Substitutions in a minibinder against an Actinomycetes methyltransferase domain-containing protein

The target was a methyltransferase domain-containing protein from Actinomycetes.

Target sequence: MAYGRRAAEYIARFGSVDSIPTVYRDLIEAWGRAVDGPAIDVGCGPGQWTALLHELGVDVRGVDPVPEFVADARVRFPHLRFDLGEAAALDVDDAGLGGILAWYSLIHVRPERVGEVLAEFARVLRPGGSLLVGFFTGEELIEFDHAVTPAYFWPVDDLRAVVEDAGFTVTSTRTRTDPPARPHGDLIAHRARQSY

Starting binder sequence: MNVREVKSRAFLELLKIDLSGKTLEQIFKIFYELIVKVARELYGDSVSDEEIDDAMFSEEVMESFADFYIQFKQGGRR

Predicted starting complex, target first:
Amino acid sequence: MAYGRRAAEYIARFGSVDSIPTVYRDLIEAWGRAVDGPAIDVGCGPGQWTALLHELGVDVRGVDPVPEFVADARVRFPHLRFDLGEAAALDVDDAGLGGILAWYSLIHVRPERVGEVLAEFARVLRPGGSLLVGFFTGEELIEFDHAVTPAYFWPVDDLRAVVEDAGFTVTSTRTRTDPPARPHGDLIAHRARQSY
Amino acid sequence: MNVREVKSRAFLELLKIDLSGKTLEQIFKIFYELIVKVARELYGDSVSDEEIDDAMFSEEVMESFADFYIQFKQGGRR
């Protein structure tokens, strides 16, 4: 068995761990400081970003469809709110939120249904409310086998188009590559103030 | 063997483990042990140790681990 040699070869590709960027955390922090009003971390997983936003003073809760993630988040962060729920059907009144974080959570939605999820985000966000999306990017919109469930690579312009079609103004898009990991994208959008 | 299913189940188990304070090498070893455990639960001796190692070190599994590790490091910093 060649585990030791193969593992050493793979791990060497990461180089120094301290060179791994903190850009994602810094982006979410900066975004969170600008959020005005209540927020939801949609697809919160075990709750680490919900906790970060809470530390910044954001009135935030997490929502995830996976019961095991919600249970773990509640154990890890017992003073935060985490609910079992679906991105396409948030338990929030119209215009009830100032912000939504969807960090690597839309990537599991079939592309033809992403518009439905974004329509729900537009419904619950107040005019001018902010949306931050993290995603895997690439040259083509294609499915791939991600860790637990399939996911999709999203070309930035394709995702921008669906987000804008749902009634948002996209104000920022960024990409970065951190080999051996897959390419990253992030997008900030605001619910349009002219739309009803 | 169904590498996608073995990978998926192994990641589900990995997500249940408190990885704070662990090094990349330690987390990688834990993940490997979960891959072996899941493969043996599903296939017993019908898959060889070499087949399991080839699945673990396949491009798909290694890319997924790298994505996981980077997300863990970003979310796990305190």

All structures and binding effects described here were predicted by computation, and none was measured in an experiment.

1. The first design made E63Y+S64Q+I70W+Q71F in helix 4 of the starting binder, the initial template. E63 had formed a salt bridge with target R182, I70 had rested on target Y24, and S64 and Q71 had only grazed the surface. Predicted binding was weaker. The variant could not be placed reliably on the target, so the lost charge was only a possible cause, and no single substitution could be blamed.

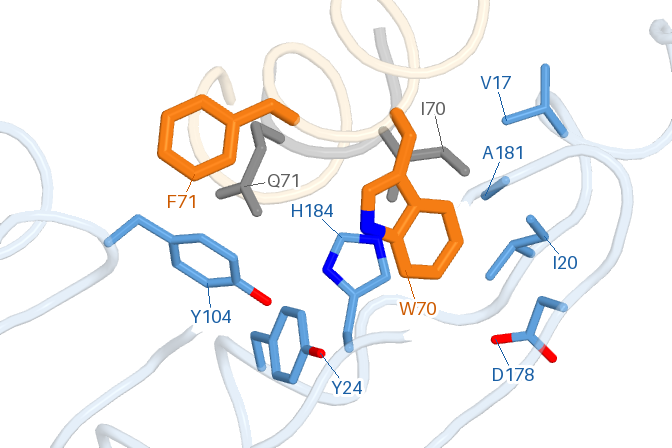
I70W and Q71F near target I20, Y24, Y104 and H184, with old side chains gray, new ones orange and target residues blue. Throughout, dashed lines are the polar contacts of just the one model drawn; the text counts only contacts that most of the models share.

2. S64E+A66F+K73L also altered helix 4, where A66 lay against target F14, P180 and A181, while S64 and K73 made little or no contact. The combination was predicted to be neutral and was not kept. E64 hydrogen-bonded to the backbone of target A147, F66 reached target V17, and L73 met target P21. However, the binder shifted and helix 1 lost contacts with target D145 and A147, which may have cancelled the gains.

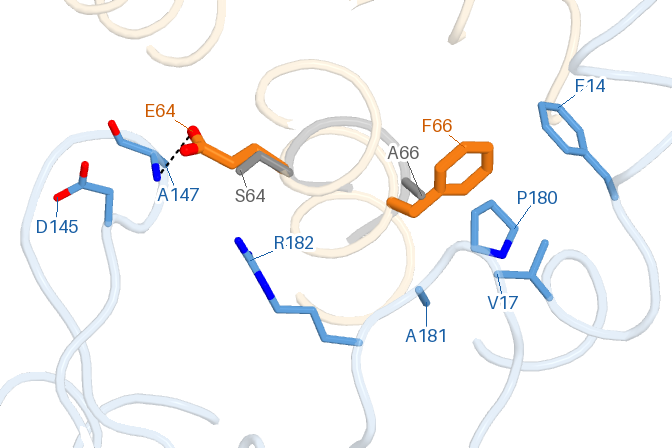
A66F and S64E beside target F14, V17, A147 and R182.

3. L24A+E25Q+D67K+R78E spanned helix 2, helix 4 and the tail. L24 and E25 had touched target I11, D67 had formed a salt bridge with target R182, and R78 had brushed target R76. The design ranked far worse, and its placement was uncertain. A lysine facing an arginine plausibly turned attraction into repulsion, although trimming the nonpolar L24 could also have mattered.

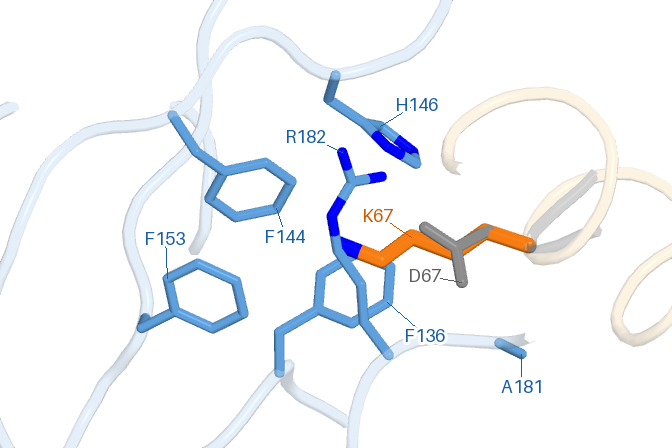
D67K overlaid on the template's pose, near target F136, H146 and R182.

4. In D53S+A66G+Q74R, the helix 3 residue D53 had contacted target M1. On helix 4, A66 had sat against target F14 and P180, and Q74 against target P21, Y24 and W49. Predicted affinity decreased. No dependable complex emerged to explain why, though glycine may have both removed a small packing surface and loosened the helix.

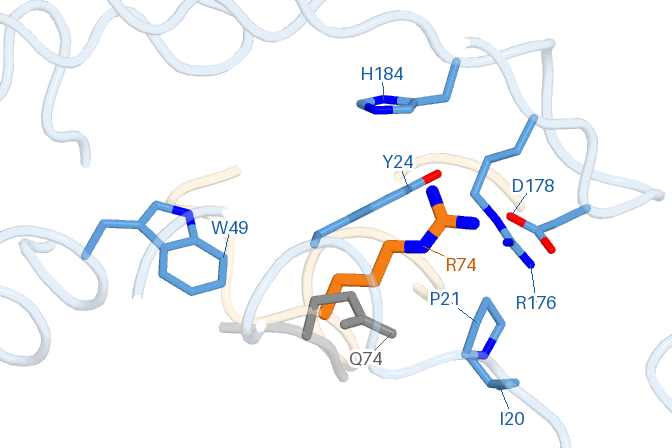
Q74R overlaid on the template's pose, among target P21, Y24 and W49.

5. F11L+L15F+E60D replaced two helix 1 residues, F11 against target A147 and L15 against target F69, along with a helix 4 glutamate near the like-charged target D145. The ranking was essentially unchanged, and the template stayed. L11 kept the contact with target A147, F15 added target P46, and D60 paired with target R182, while binder K7 slipped off target A147. The added contacts brought no evident net benefit.

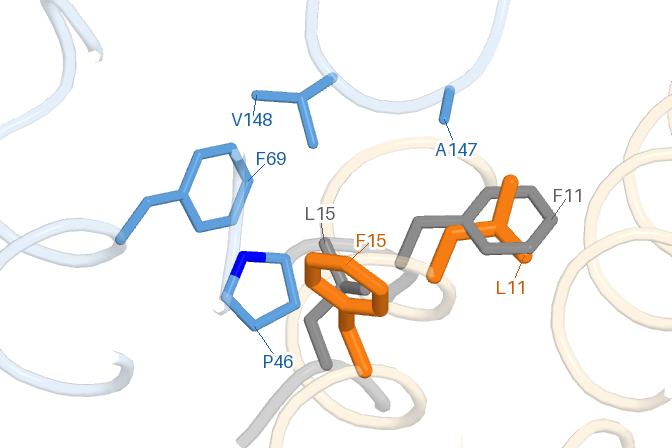
L15F and F11L with target P46, F69, A147 and V148.

6. K16I+Y32M+I52V+S64D put one substitution in each helix. K16 and I52 had no stable partners on the target, Y32 leaned on target Y3, and S64 skimmed target D145, H146, A147 and R182. This design was superior by the score and became the template. D64 settled against target H146 and A147, hydrogen-bonded to the latter's backbone and formed a salt bridge with target R182. M32 touched target Y3 and A7, while I16 and V52 made no steady contact. A second aspartate beside target R182 seemed the likeliest source of the gain, though it was not introduced alone.

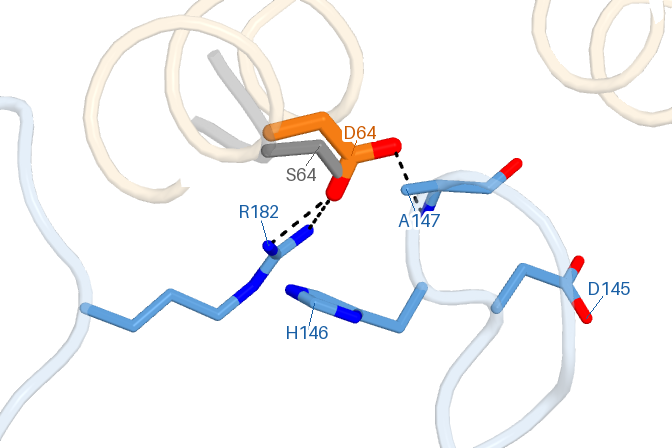
S64D beside target D145, H146, A147 and R182.

7. Next came F11L+D53L+A66Y. In the new template, F11 touched target A147, D53 formed a salt bridge with target R6, and A66 faced target F14, P180 and A181. The set was predicted to be deleterious. L11 kept its contact, L53 exchanged the salt bridge for packing against target Y3, and Y66 reached target V17 but left A181. Helices 1 and 2 each lost contacts, suggesting that the large ring had nudged the bundle, although the missing charge pair was another candidate.

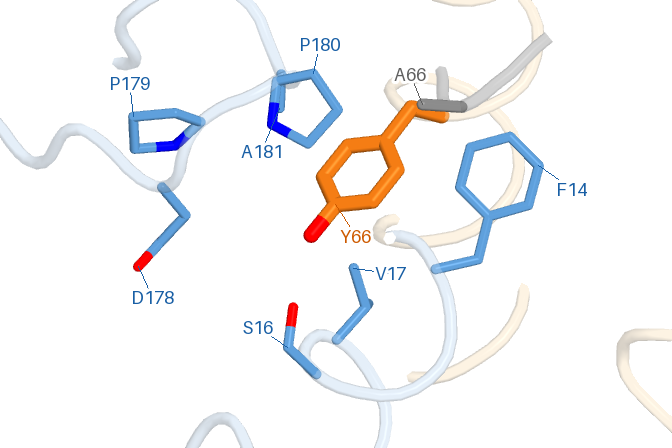
A66Y among target F14, V17, P180 and A181.

8. F11A+E63P+F65Y changed the binder's partners for target A147, for target R182, and for target Y10 and F14, respectively. Predicted binding was much weaker, and no trustworthy arrangement of the complex was found. Proline removed a negative charge and may have distorted helix 4, but the smaller side chain at 11 or the added hydroxyl at 65 could have contributed.

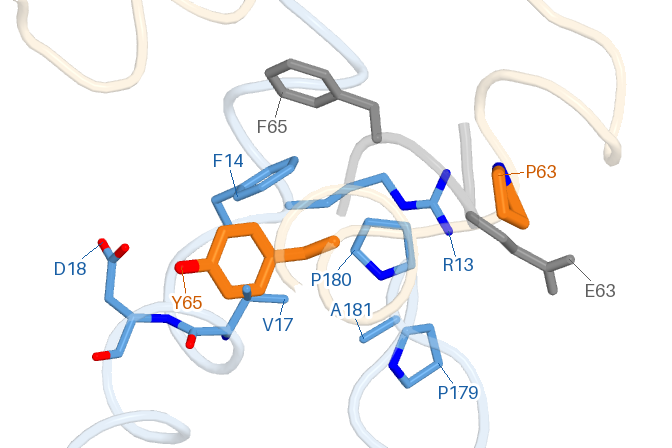
F65Y and E63P overlaid on the template's pose, near target R13, F14 and P180.

9. A66I was made alone, at the alanine that lay against target F14, P180 and A181 and hydrogen-bonded through its backbone to target Y10. It ranked worse. Isoleucine added target V17, but the backbone hydrogen bonds from binder positions 62 and 66 to target Y10 disappeared, and helix 3 lost contacts with target Y3. The branched side chain probably kept helix 4 from seating as closely as alanine allowed.

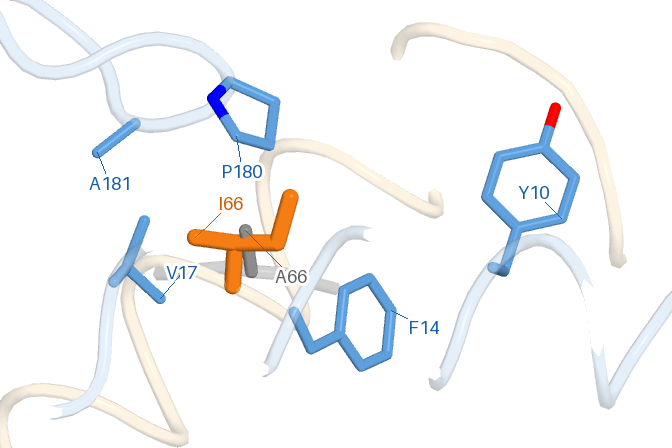
A66I with target Y10, F14, V17, P180 and A181.

10. D64Y, another single substitution, replaced the aspartate that engaged target H146, A147 and R182. Predicted affinity decreased sharply, and the binder no longer had a well-defined position. This isolated the importance of position 64, where tyrosine presumably could neither pair with the arginine's charge nor fit the space used by a short carboxylate.

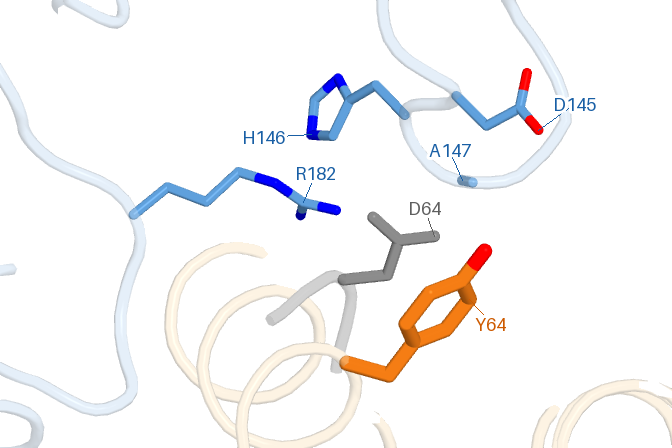
D64Y next to target D145, H146, A147 and R182.

11. I70W was tried by itself, at a helix 4 isoleucine that touched target I20 and Y24. Predicted affinity increased, and the design became the template. Tryptophan kept both partners and extended to target P21, R176, D178, A181 and H184, while binder Q71 gained a hydrogen bond to target Y104. The broad ring apparently filled a recess that isoleucine had left partly empty. The same substitution had appeared in design 1, where its companions or the different template probably masked its value.

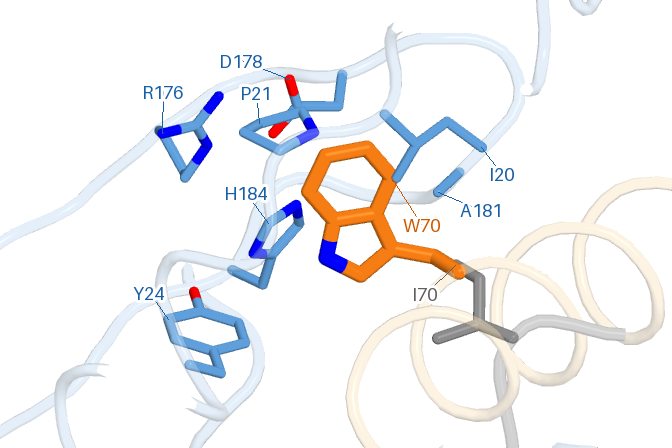
I70W among target I20, P21, Y24, R176, D178 and H184.

12. E63L+D64R+Q71R+Q74F changed polar residues along helix 4. E63 and D64 had both paired with target R182, Q71 had hydrogen-bonded to target W103 and Y104, and Q74 to the backbone of target P21, V23 and Y24. The result was far inferior by the score, with no credible binding geometry. Likely causes were the loss of both acids, a new positive charge beside target R182, and a phenylalanine unable to replace the glutamine's hydrogen bonds.

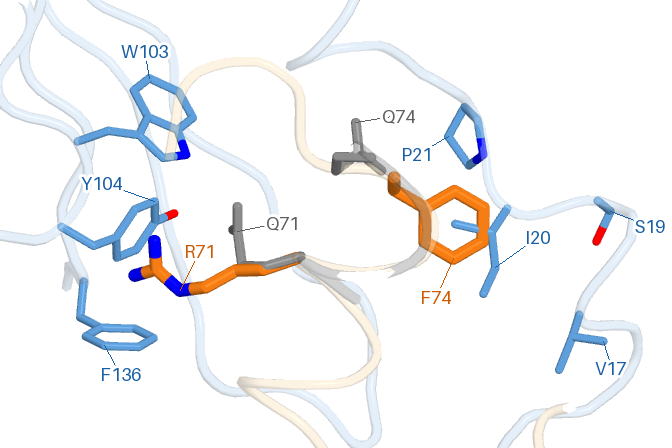
Q74F and Q71R overlaid on the template's pose, near target P21, W103 and Y104.

13. W70F exchanged the ring lying between target I20, P21 and Y24 and target R176, D178, A181 and H184. Predicted binding was about the same, so W70 stayed. Phenylalanine still reached target I20, Y24, D178 and H184, suggesting that a nonpolar aromatic ring spanning the recess supplied most of the benefit.

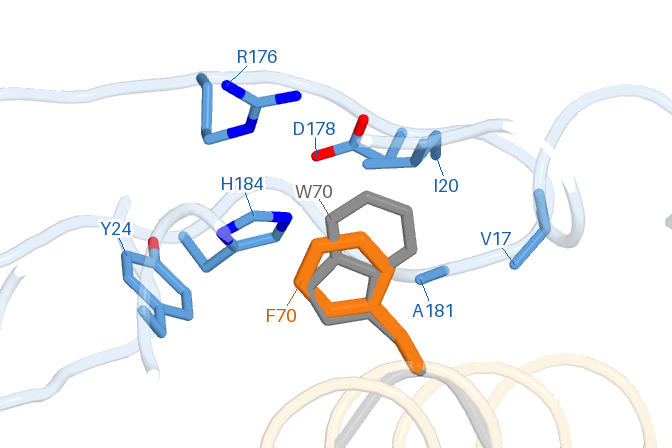
W70F with target I20, Y24, D178 and H184.

14. L12I+L15M+M32Y combined two helix 1 substitutions with a return to the original residue at 32. L12 had touched target E68 and F69, L15 target F69, and M32 target Y3. The design ranked better and was adopted as the template. I12 added target V148, M15 added target P46, and Y32 stayed against target Y3, which binder F28 also regained. A closer nonpolar fit was the probable reason, though the credit could not be divided. M32 was evidently dispensable in this setting.

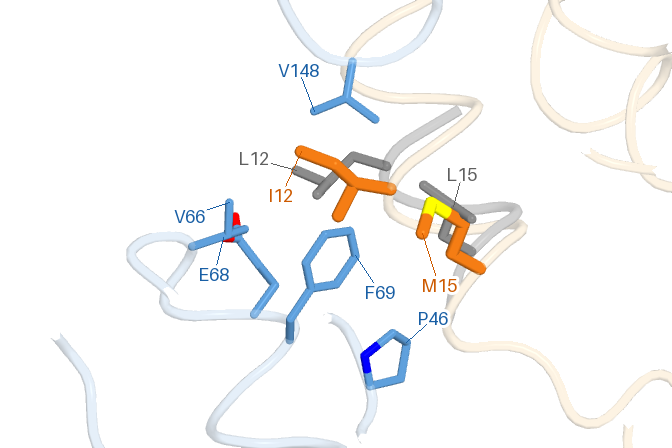
L12I and L15M against target P46, E68, F69 and V148.

15. F28Y+D53L+F65I involved F28 of helix 2, which lay across target Y3, A7, Y10 and I11, and F65 of helix 4, which met target Y10 and F14. D53 by then only brushed target R6. The combination was predicted to be strongly deleterious. Y28 lost target Y3, L53 picked it up, and I65 had no lasting target contact. The target's first helix seemed to suit flat, nonpolar rings, although D53L had also been part of the lower-ranked design 7.

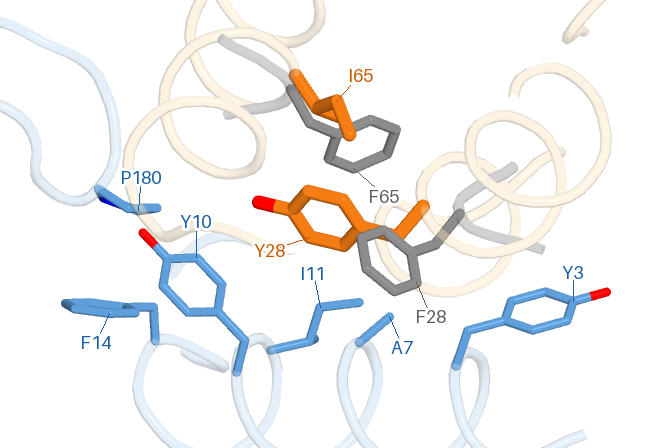
F28Y and F65I along target Y3, A7, Y10, I11 and F14.

16. In I16K+L24V+E25I+F57Y, the outgoing I16 had come to rest on target E68, F69 and D72. L24 touched target I11 and F14, E25 target I11, and F57 of helix 3 target Y3, R6 and A7. Predicted affinity decreased greatly. K16 scarcely reached the target, V24 lost target I11 while I25 kept it, and Y57 traded packing against target Y3 for a hydrogen bond to its backbone. Thinner nonpolar contact at several sites may have added up.

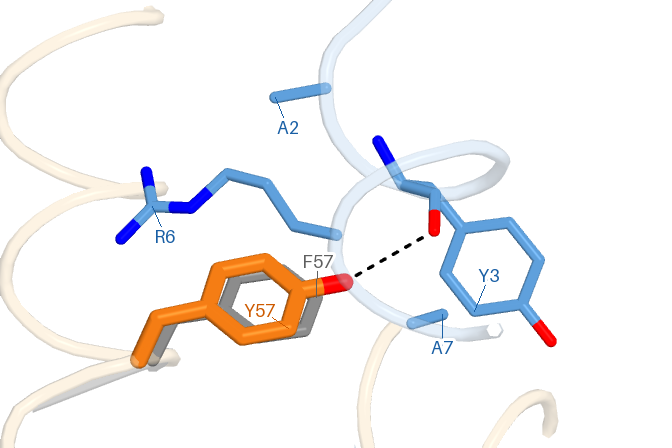
F57Y beside target A2, Y3, R6 and A7.

17. F11I+D54Y+W70H altered the contact with target A147, a helix 3 salt bridge to target R6, and the ring in the recess by target Y24. This design ranked far below the template. Binder I11 kept its partner, but Y54 found none, and H70 touched only target D178 and A181. Since phenylalanine had been tolerated at 70, histidine was perhaps too small and polar for the wall formed by target I20 and Y24. The lost salt bridge may have added to the cost.

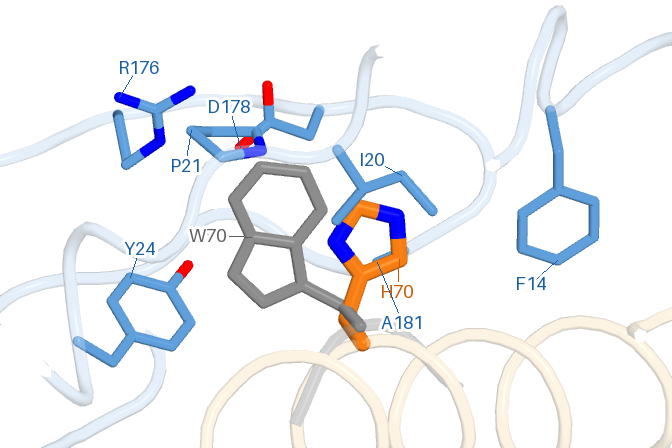
W70H among target I20, P21, Y24, D178 and A181.

18. K7R+F28L+F65L+R77H replaced a helix 1 lysine paired with target D145, two phenylalanines touching target Y10, and a tail arginine near the like-charged target R76. Predicted binding was weaker. R7 kept the salt bridge but approached target R182, L28 lost target Y3 and A7, and L65 and H77 made only glancing contact. As in design 15, reduced coverage of the target's first helix was a reasonable explanation, though neither phenylalanine was changed alone.

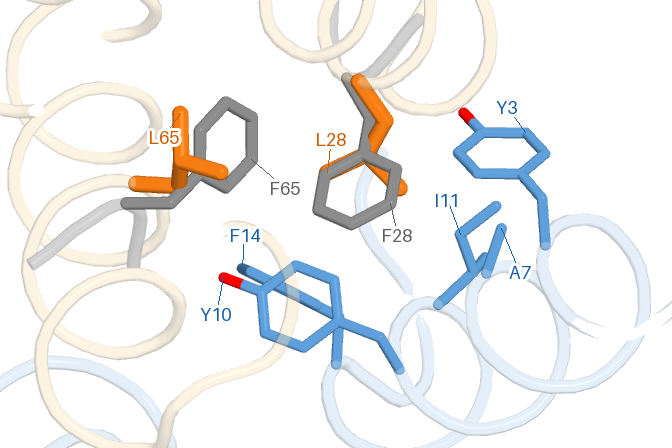
F28L and F65L along target Y3, A7, Y10, I11 and F14.

The best design overall was design 14, which carried L12I+L15M+K16I+I52V+S64D+I70W relative to the start. It ranked far better than the starting binder, and its interface was predicted with confidence.

Final binder sequence: MNVREVKSRAFIELMIIDLSGKTLEQIFKIFYELIVKVARELYGDSVSDEEVDDAMFSEEVMEDFADFYWQFKQGGRR

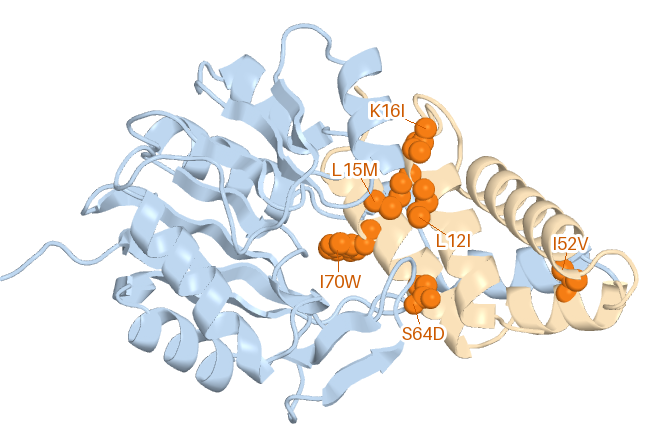
The whole final complex, with the target pale blue, the binder pale orange and side chains that differ from the start as orange spheres.

The predictions favored a binder whose helix 4 surrounded target R182 with the acids E63, D64 and D67 and placed tryptophan or phenylalanine at 70, between target I20, Y24 and H184. Single substitutions gave the firmest support, for aspartate over tyrosine at 64, alanine over isoleucine at 66, and a nonpolar aromatic ring at 70. Evidence for the hydrogen-bonding glutamines at 71 and 74 came only from combined substitutions.

With the same caution, the predictions favored phenylalanines at binder positions 28, 57 and 65 and leucine at 24 against the target's first helix, with an acid at 54 for target R6. On helix 1 they favored the nonpolar I12, M15 and I16 around target F69. They argued against positive charge in place of the acids facing target R182, proline or glycine in helix 4, histidine at 70, and aliphatic or hydroxylated replacements for those phenylalanines. Larger residues at 66 reached more of the target locally, but always came with lost contacts elsewhere and never with a better rank.